# Nanobody design against the hydrogenase maturation factor HypA

The target, HypA from Bacillota: MHEYPITKRIIEISQEHANKHNAKEVKQINLVVGDYSGYVASSIELYFGIIAEGTVCENAKLNIKRVKPMLKCNECESLFVRKPFSFECPYCGGQGSPTEIGHEFYIESIEI

The starting nanobody: QVQLVESGGGLVQAGGSLRLSCAASGSISSLYTMGWYRQAPGKERELVAAITSLDSTEYADSVKGRFTISRDNAKNTVYLQMNSLKPEDTAVYYCNFKPGIPLGPGGRTDEYWGKGTPVTVSS

Computed backbone of the complex, before any changes:
């Protein structure tokens, strides 16, 4: 149920965008969802299929780009995807620290 | 491939007002978030105000009620009306552009920055 309210908001935003451009339908919605965003992409897809019926989004394609979390090396500043149970930089062997990469949650574009 | 040009900064006495402008050019997406950040000497850059292409707004607590962000869609330009200025508002103000409309607090890796416009508020 966590994804139901946000999926409803995605449809509302897309409808507002279509209305501002005098479009009668939304053709595609492109989302970016980080793996650490707290939202599950497949749940959003499921709820979208149900909630979009009868709206300007009913025939819209929902396209979701997922983003893997990345660390930043404290020594060489390289960005890297961590291995399970490790913070070690693959380039220099230094310790990585968390970044905001992988926490994304936004509508990238709406096609009308 | 977005370029941002700020203007409107300067020197003003406390209690005064300034209006900053930021014009965006280049490959401007239909959905975006633009805003103003500021950085005082020795401090980290901080959000001041942001507005989306759908006119949703966000303000830092320190400027609420004093600053107003707005935009002119036809010109791809955002404005920051700064009223009741305080010496603490002294900083370099930077325009920021991000593609897309946020659904959560998470960051983005794709953003553009202006060169900054200095604002000095004298007591």
């Amino acid at each position: 149920m966590h994804e139901y309210p946000i999926t409803k908001r995605i449809i509302e935003i897309s409808q507002e965008h279509a209305n501002k451009h005098n479009a009668k339908e939304v053709k595609q919605i492109n989302l970016v969802v980080g793996d650490y965003s707290g939202y599950v992409a497949s749940s959003i897809e499921l709820y979208f299929g149900i909630i979009a019926e009868g709206t300007v989004c009913e025939n819209a394609k929902l396209n979701i780009k997922r983003v893997k979390p990345m660390l930043k090396c404290n020594e060489c500043e390289s960005l890297f995807v961590r291995k399970p149970f490790s913070f070690e930089c693959p380039y220099c062997g230094g310790q990585g620290s968390p970044t905001e990469i992988g926490h994304e949650f936004y509508i990238e574009s709406i096609e009308i | 491939q977005v370029q941002l040009v700020e203007s409107g900064g300067g020197l003003v006495q406390a209690g005064g007002s300034l209006r900053l402008s930021c014009a965006a050019s280049g490959s401007i997406s239909s959905l975006y978030t633009m805003g103003w950040y500021r950085q005082a000497p020795g401090k980290e850059r901080e959000l001041v105000a942001a507005i989306t292409s759908l006119d949703s707004t966000e303000y830092a607590d320190s400027v609420k009620g004093r600053f107003t962000i707005s935009r002119d869609n036809a010109k791809n330009t955002v404005y920051l009306q700064m009223n009741s200025l305080k010496p603490e508002d002294t900083a370099v103000y930077y325009c920021n552009f991000k593609p897309g409309i946020p659904l959560g607090p998470g960051g983005r890796t794709d953003e553009y920055w202006g060169k900054g416009t200095p604002v000095t508020v004298s007591s």

The site combines a HypA helix, running through Ile6, Ile10, His17 and Lys20, with a neighbouring strand from Phe105 to Ile110. The binder approaches it with all three CDR loops. Residues are numbered sequentially along each chain, rather than by an antibody scheme.

Every structure and outcome described here is a computational prediction, not a measurement. Each design is made from the running best and compared with it, beginning with the starting nanobody.

## The base of CDR3 and CDR1

Problem: What does P99S, near the start of CDR3, do?

Solution: The design ranks lower and is dropped. Both proline and serine only graze target Tyr106. Further along, binder Arg108 leaves Tyr106 for a salt bridge with target Glu104. The more flexible serine may let the loop rearrange.

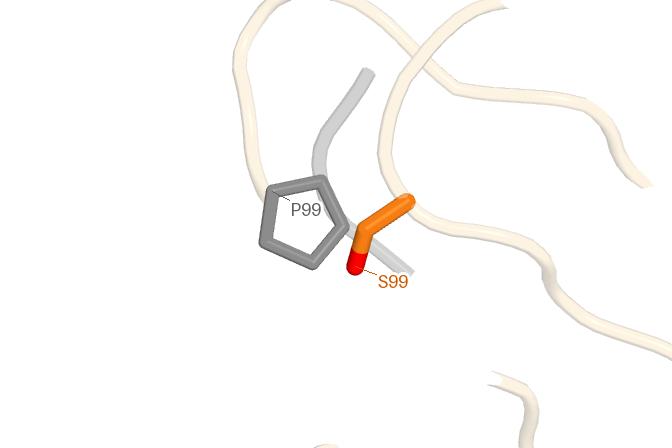
P99S, with no target residue near enough to draw; close-ups show the old side chain in gray, the new in orange and target residues in blue. In every panel, a dashed line is a polar contact in that particular model; the description keeps to bonds found in a majority of the models.

Problem: How does L31F, in CDR1, fare?

Solution: The modelled interface deteriorates, so leucine stays. Binder Leu31 rests against target His17, Ser109 and Ile110, between helix and strand. Phenylalanine keeps these contacts and adds Ile107, so lost contacts cannot explain the result. A rigid ring may simply fit less comfortably.

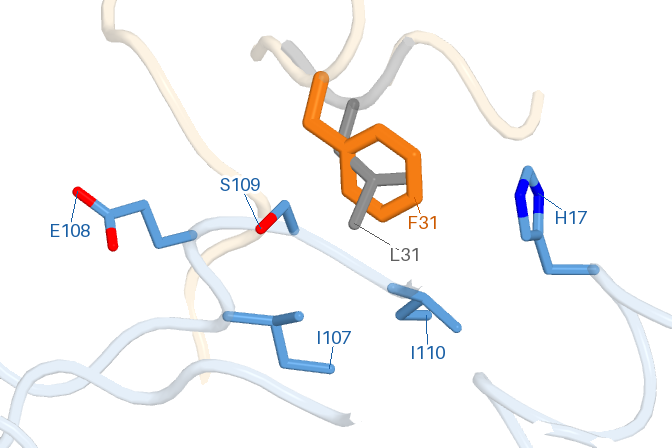
L31F with target His17, Ile107, Ser109 and Ile110.

## CDR2 and the helix

Problem: What follows from L54E, in CDR2?

Solution: The change is predicted to be deleterious and is not kept. Binder Leu54 packs against target His17, whereas glutamate forms a hydrogen bond to it. That bond probably does not repay the lost nonpolar packing and the cost of shielding a charge from water.

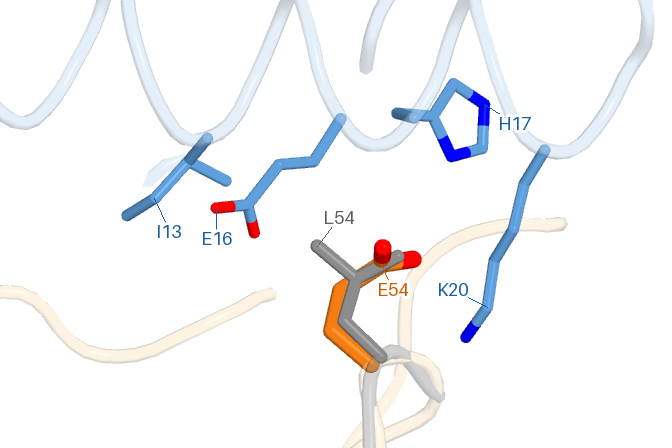
L54E with target Glu16, His17 and Lys20.

Problem: And L54A, at the same position?

Solution: This design ranks far lower and is discarded. Alanine makes a backbone hydrogen bond to target Lys20 but no longer packs on His17. A single methyl group seems too small to cover this part of the helix.

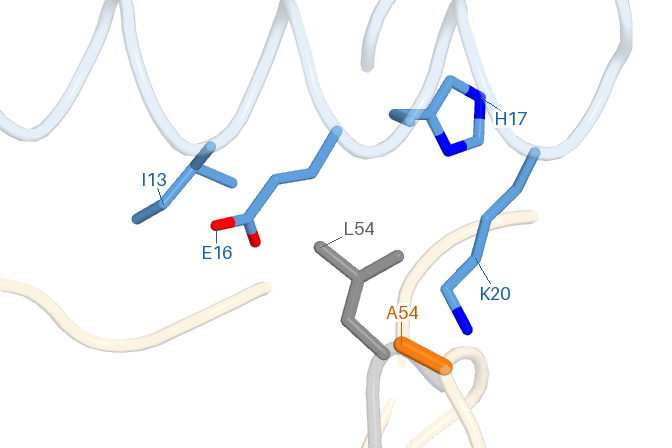
L54A with target Glu16, His17 and Lys20.

## Between helix and strand

Problem: What is the effect of L31Y + I101W, in CDR1 and CDR3?

Solution: The pair is predicted to be severely damaging and is set aside. Binder Trp101 keeps isoleucine's backbone hydrogen bond to target Ile107 and spreads onto Ile13, His17, Ile107, Ser109 and Ile110, covering the patch Leu31 used. Binder Tyr31 has no stable contact. The pose shifts, taking binder Leu54 off His17 and breaking the salt bridge from binder Asp55 to target Lys20. The two rings may compete for space, though neither can be blamed alone.

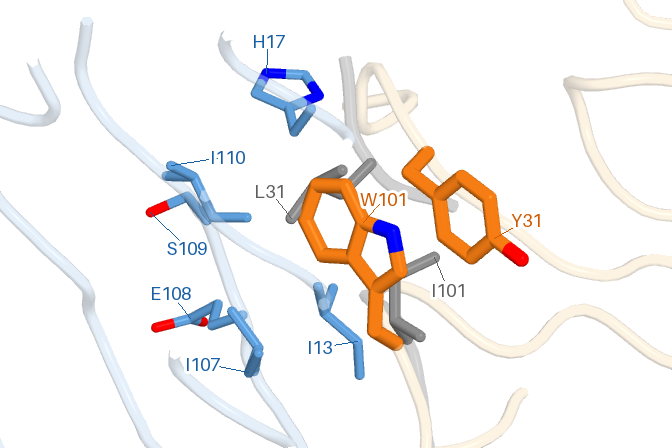
L31Y + I101W with target Ile13, His17, Ile107, Ser109 and Ile110.

Problem: How does L103T, in the middle of CDR3, compare?

Solution: It ranks much worse, and leucine is retained. Binder Leu103 sits in a hydrophobic pocket formed by target Ile6, Ile10, Phe105, Tyr106 and Ile107. Threonine preserves the backbone hydrogen bond to Phe105 but packs only on Ile10 and Ile107. Shorter and more polar, it probably leaves the pocket underfilled.

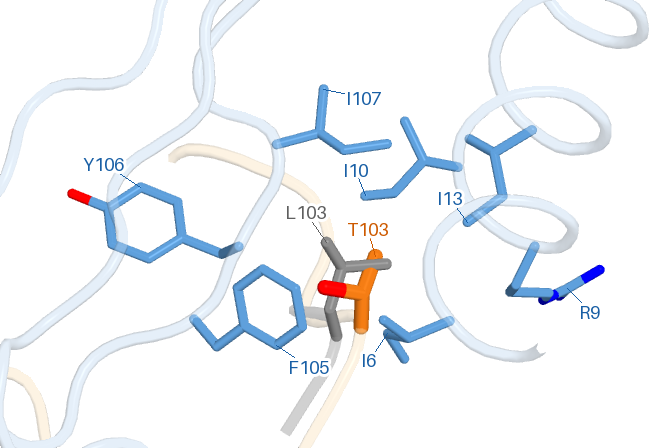
L103T with target Ile6, Ile10, Phe105, Tyr106 and Ile107.

## CDR2 near target Lys20

Problem: What happens with L54F + D55F, both in CDR2?

Solution: The modelled interface deteriorates, and the pair is dropped. Binder Phe54 extends its packing from target His17 to Glu16 and Lys20, but Phe55 finds no lasting partner where aspartate formed a salt bridge with Lys20. Losing that charge pair may outweigh the wider packing, although the changes are not separated.

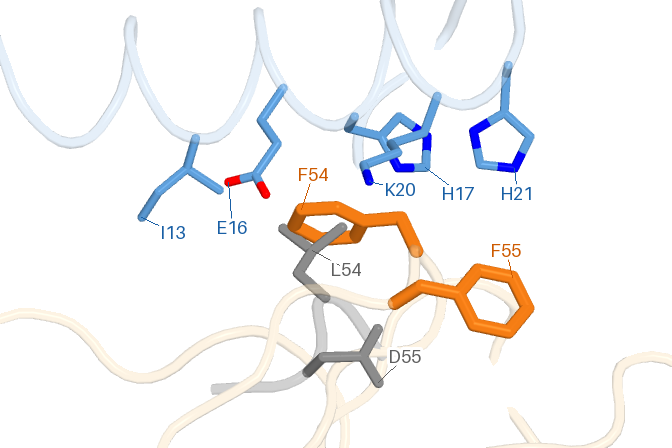
L54F + D55F with target Glu16, His17 and Lys20.

## CDR3 along the strand

Problem: What does I101T, in CDR3, do?

Solution: It is predicted to be strongly deleterious and is not kept. Threonine makes the same backbone hydrogen bond to target Ile107, so local contacts explain little. Elsewhere, binder Asp55 loses its salt bridge, binder Arg108 leaves target Tyr106, and binder Asp110 approaches the similarly charged target Glu104. Isoleucine may help hold the loop in position.

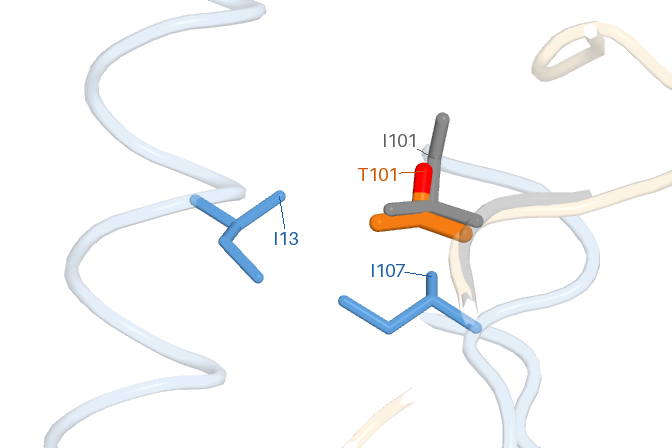
I101T with target Ile13 and Ile107.

Problem: How does L103G, which removes a CDR3 side chain, fare?

Solution: The design ranks far lower and is discarded. Glycine still forms the backbone hydrogen bond to target Phe105, but all of leucine's packing in the pocket disappears. As with threonine, backbone pairing alone appears insufficient.

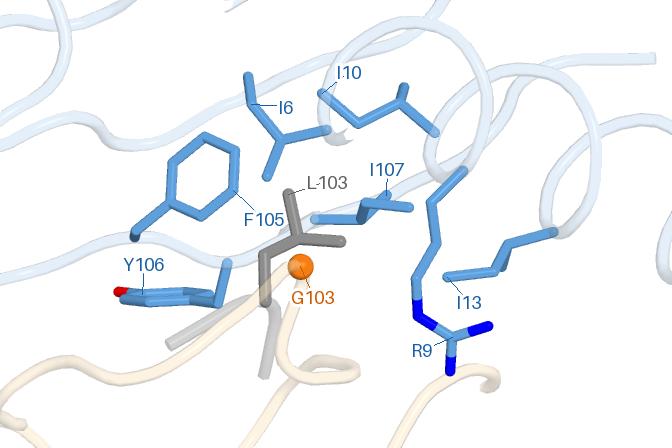
L103G with target Ile6, Ile10, Phe105, Tyr106 and Ile107.

Problem: What comes of L31F + L103I, in CDR1 and CDR3?

Solution: The modelled interface deteriorates sharply, so neither change stays. Binder Ile103 touches the same pocket residues as leucine and keeps the backbone bond, while Phe31 adds target Ile107 and Glu108. These contacts do not explain the decline. Since L31F alone costs less, isoleucine probably adds a penalty, perhaps because it branches closer to the backbone.

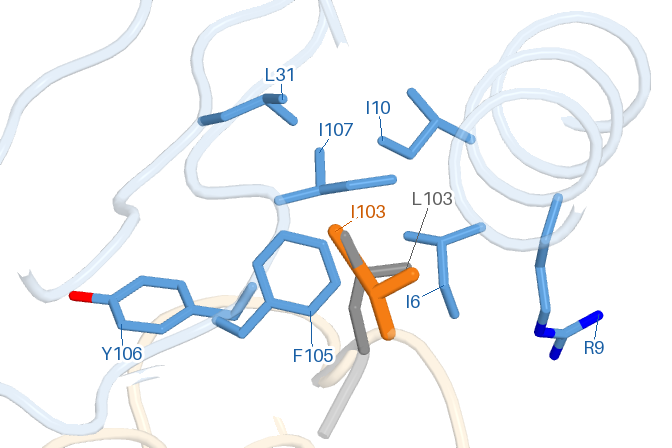
L103I with target Ile6, Ile10, Phe105, Tyr106 and Ile107.

Problem: What is the effect of R108Y, late in CDR3?

Solution: The change is predicted to be advantageous, and this design becomes the running best. Arginine and tyrosine both pack on target Tyr106, and binder Thr109 loses its packing on target Ile101. No new contact accounts for the gain, but an uncharged ring may be a steadier partner for Tyr106 than a long, flexible arginine.

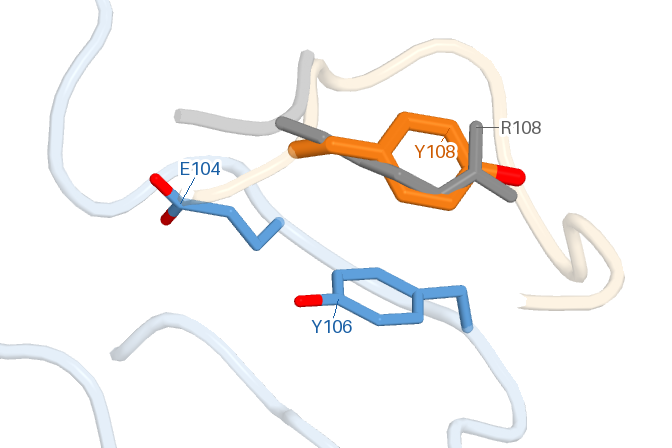
R108Y with target Glu104 and Tyr106.

## CDR1 and CDR2 at the helix

Problem: With R108Y in place, how does L31K in CDR1 fare?

Solution: It ranks much worse and is dropped. Leucine here packs on target His17, Ile107, Ser109 and Ile110, while lysine holds no consistent contact. A charged side chain seems poorly suited to this partly hydrophobic patch.

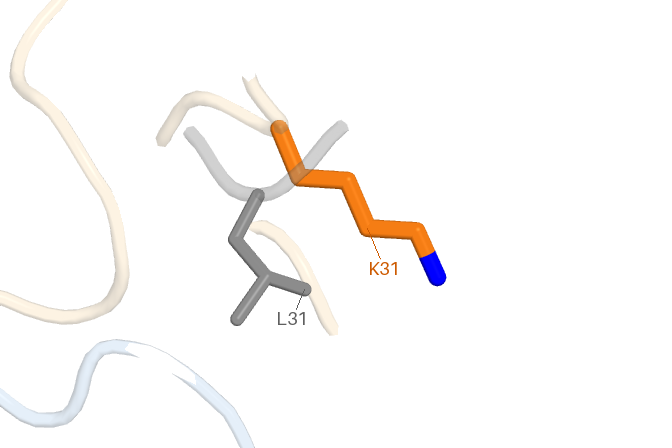
L31K, with the old binder laid onto the new pose and no target residue near enough to draw.

Problem: What follows from L54Y + D55H, in CDR2?

Solution: The pair is predicted to be highly damaging and is not kept. Binder Tyr54 retains a backbone hydrogen bond to target Lys20 but trades packing on His17 for Ile13, Glu16 and Lys20. Binder His55, lacking aspartate's negative charge, only brushes Lys20. Either the lost His17 contact or the lost salt bridge could be responsible.

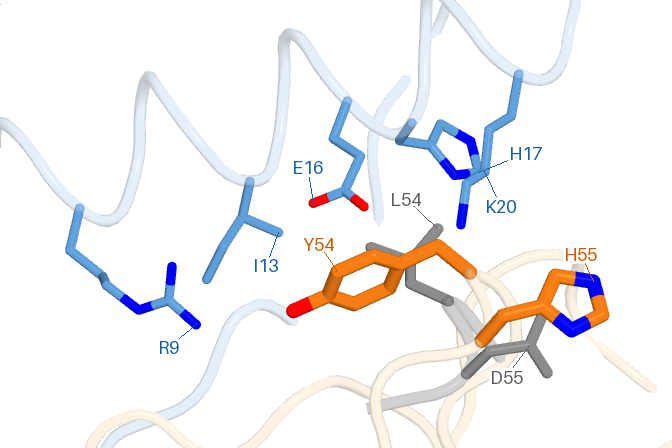
L54Y + D55H with target Ile13, Glu16, His17 and Lys20.

## CDR3 around target Tyr106

Problem: What does Y108F + T109L, late in CDR3, do?

Solution: The modelled interface improves, making this the new running best. Binder Phe108 packs on target Tyr106 as tyrosine did. Binder Thr109 only skimmed target Val32, Glu104 and Tyr106, whereas Leu109 packs on Val32, Val67 and Glu104 and makes a backbone hydrogen bond to Tyr106. Binder framework Arg71 lies near the similarly charged target Lys20, as it did at the start. Leucine reaching the two valines is a plausible source of the gain, but neither change is tested alone.

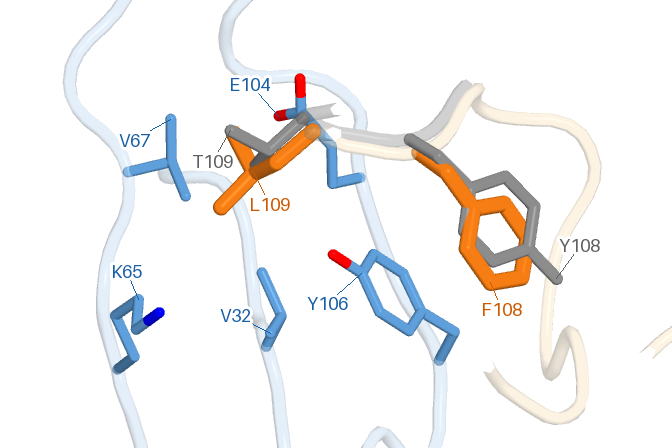
Y108F + T109L with target Val32, Val67, Glu104 and Tyr106.

Problem: How does P99I, near the start of CDR3, compare?

Solution: It is predicted to be neutral, and the running best keeps proline. Both residues make only glancing contact with target Tyr106 and Glu108, and binder Asp110 moves near the negative Glu108. Isoleucine restricts the backbone more than serine does, which might explain why it is tolerated, though the two are tested in different backgrounds.

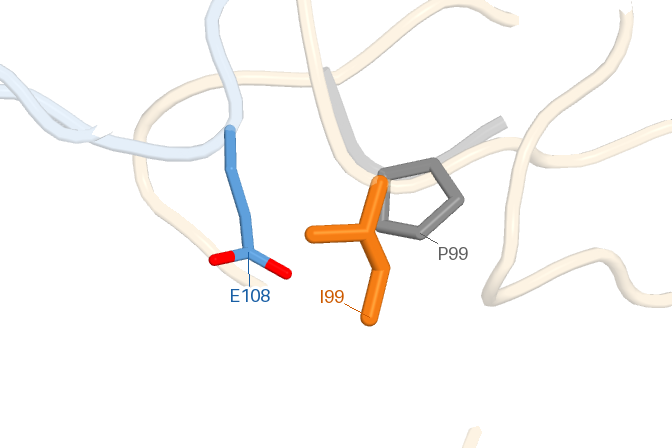
P99I with target Glu108.

Problem: What happens with P102S + L103G, in the middle of CDR3?

Solution: The design ranks far lower and is discarded. Binder Pro102 hardly touched the target, and serine gains a hydrogen bond to the backbone of target Phe105. Gly103, however, loses both the pocket packing and its backbone bond. The backbone bonds from binder Gly104 to Phe105 and from Leu109 to target Tyr106 also vanish. L103G alone is already very costly in the predictions, so serine's contribution is uncertain.

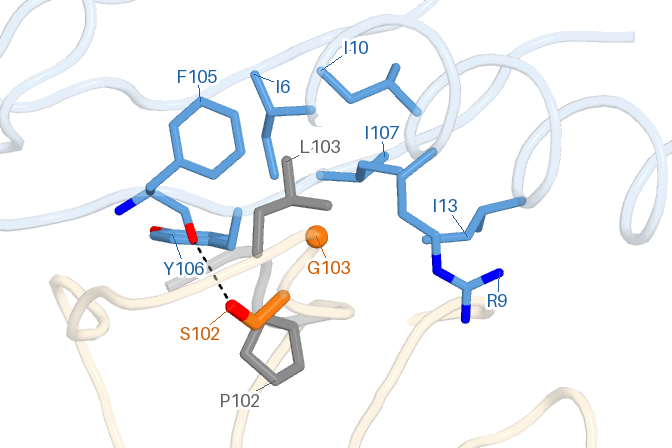
P102S + L103G with target Ile6, Arg9, Phe105 and Tyr106.

## The whole interface

The best design overall carries R108F + T109L relative to the start. It ranks far higher than the starting nanobody, and its interface is predicted with confidence.

Its sequence: QVQLVESGGGLVQAGGSLRLSCAASGSISSLYTMGWYRQAPGKERELVAAITSLDSTEYADSVKGRFTISRDNAKNTVYLQMNSLKPEDTAVYYCNFKPGIPLGPGGFLDEYWGKGTPVTVSS

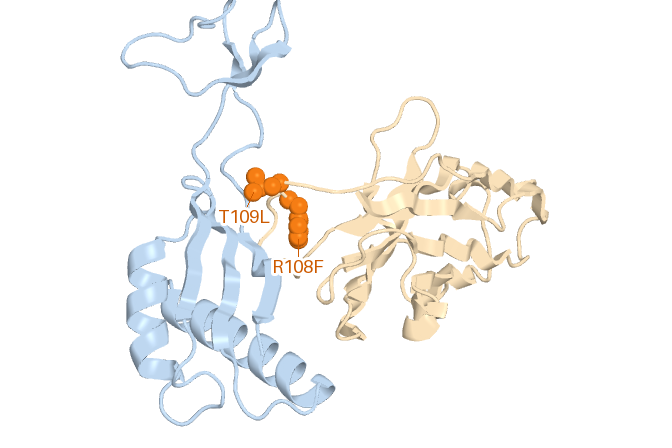
The final complex, with the target in pale blue, the binder in pale orange and the side chains that differ from the start as orange spheres.

The predictions favor a CDR3 that pairs with HypA's strand through the backbones of binder Ile101, Leu103 and Gly104. Leucine at binder position 103 fills the pocket around target Ile6, Ile10 and Phe105, and isoleucine is preferred to threonine at 101. Later in the loop, they favor an aromatic ring at 108 against target Tyr106 and, alongside Phe108, a leucine at 109 reaching target Val32 and Val67. Position 99 accepts proline or isoleucine.

On the helix side, the predictions favor leucines at binder positions 31 and 54, both against target His17. They also favor keeping binder Asp55 opposite target Lys20, although it is only ever replaced together with Leu54.

They disfavor small or polar residues at 103, charges at 31 or 54, alanine at 54, serine at 99, and the aromatic replacements tried in CDR1 and CDR2. At these positions, a well-fitting side chain appears to matter more than one that touches additional target residues.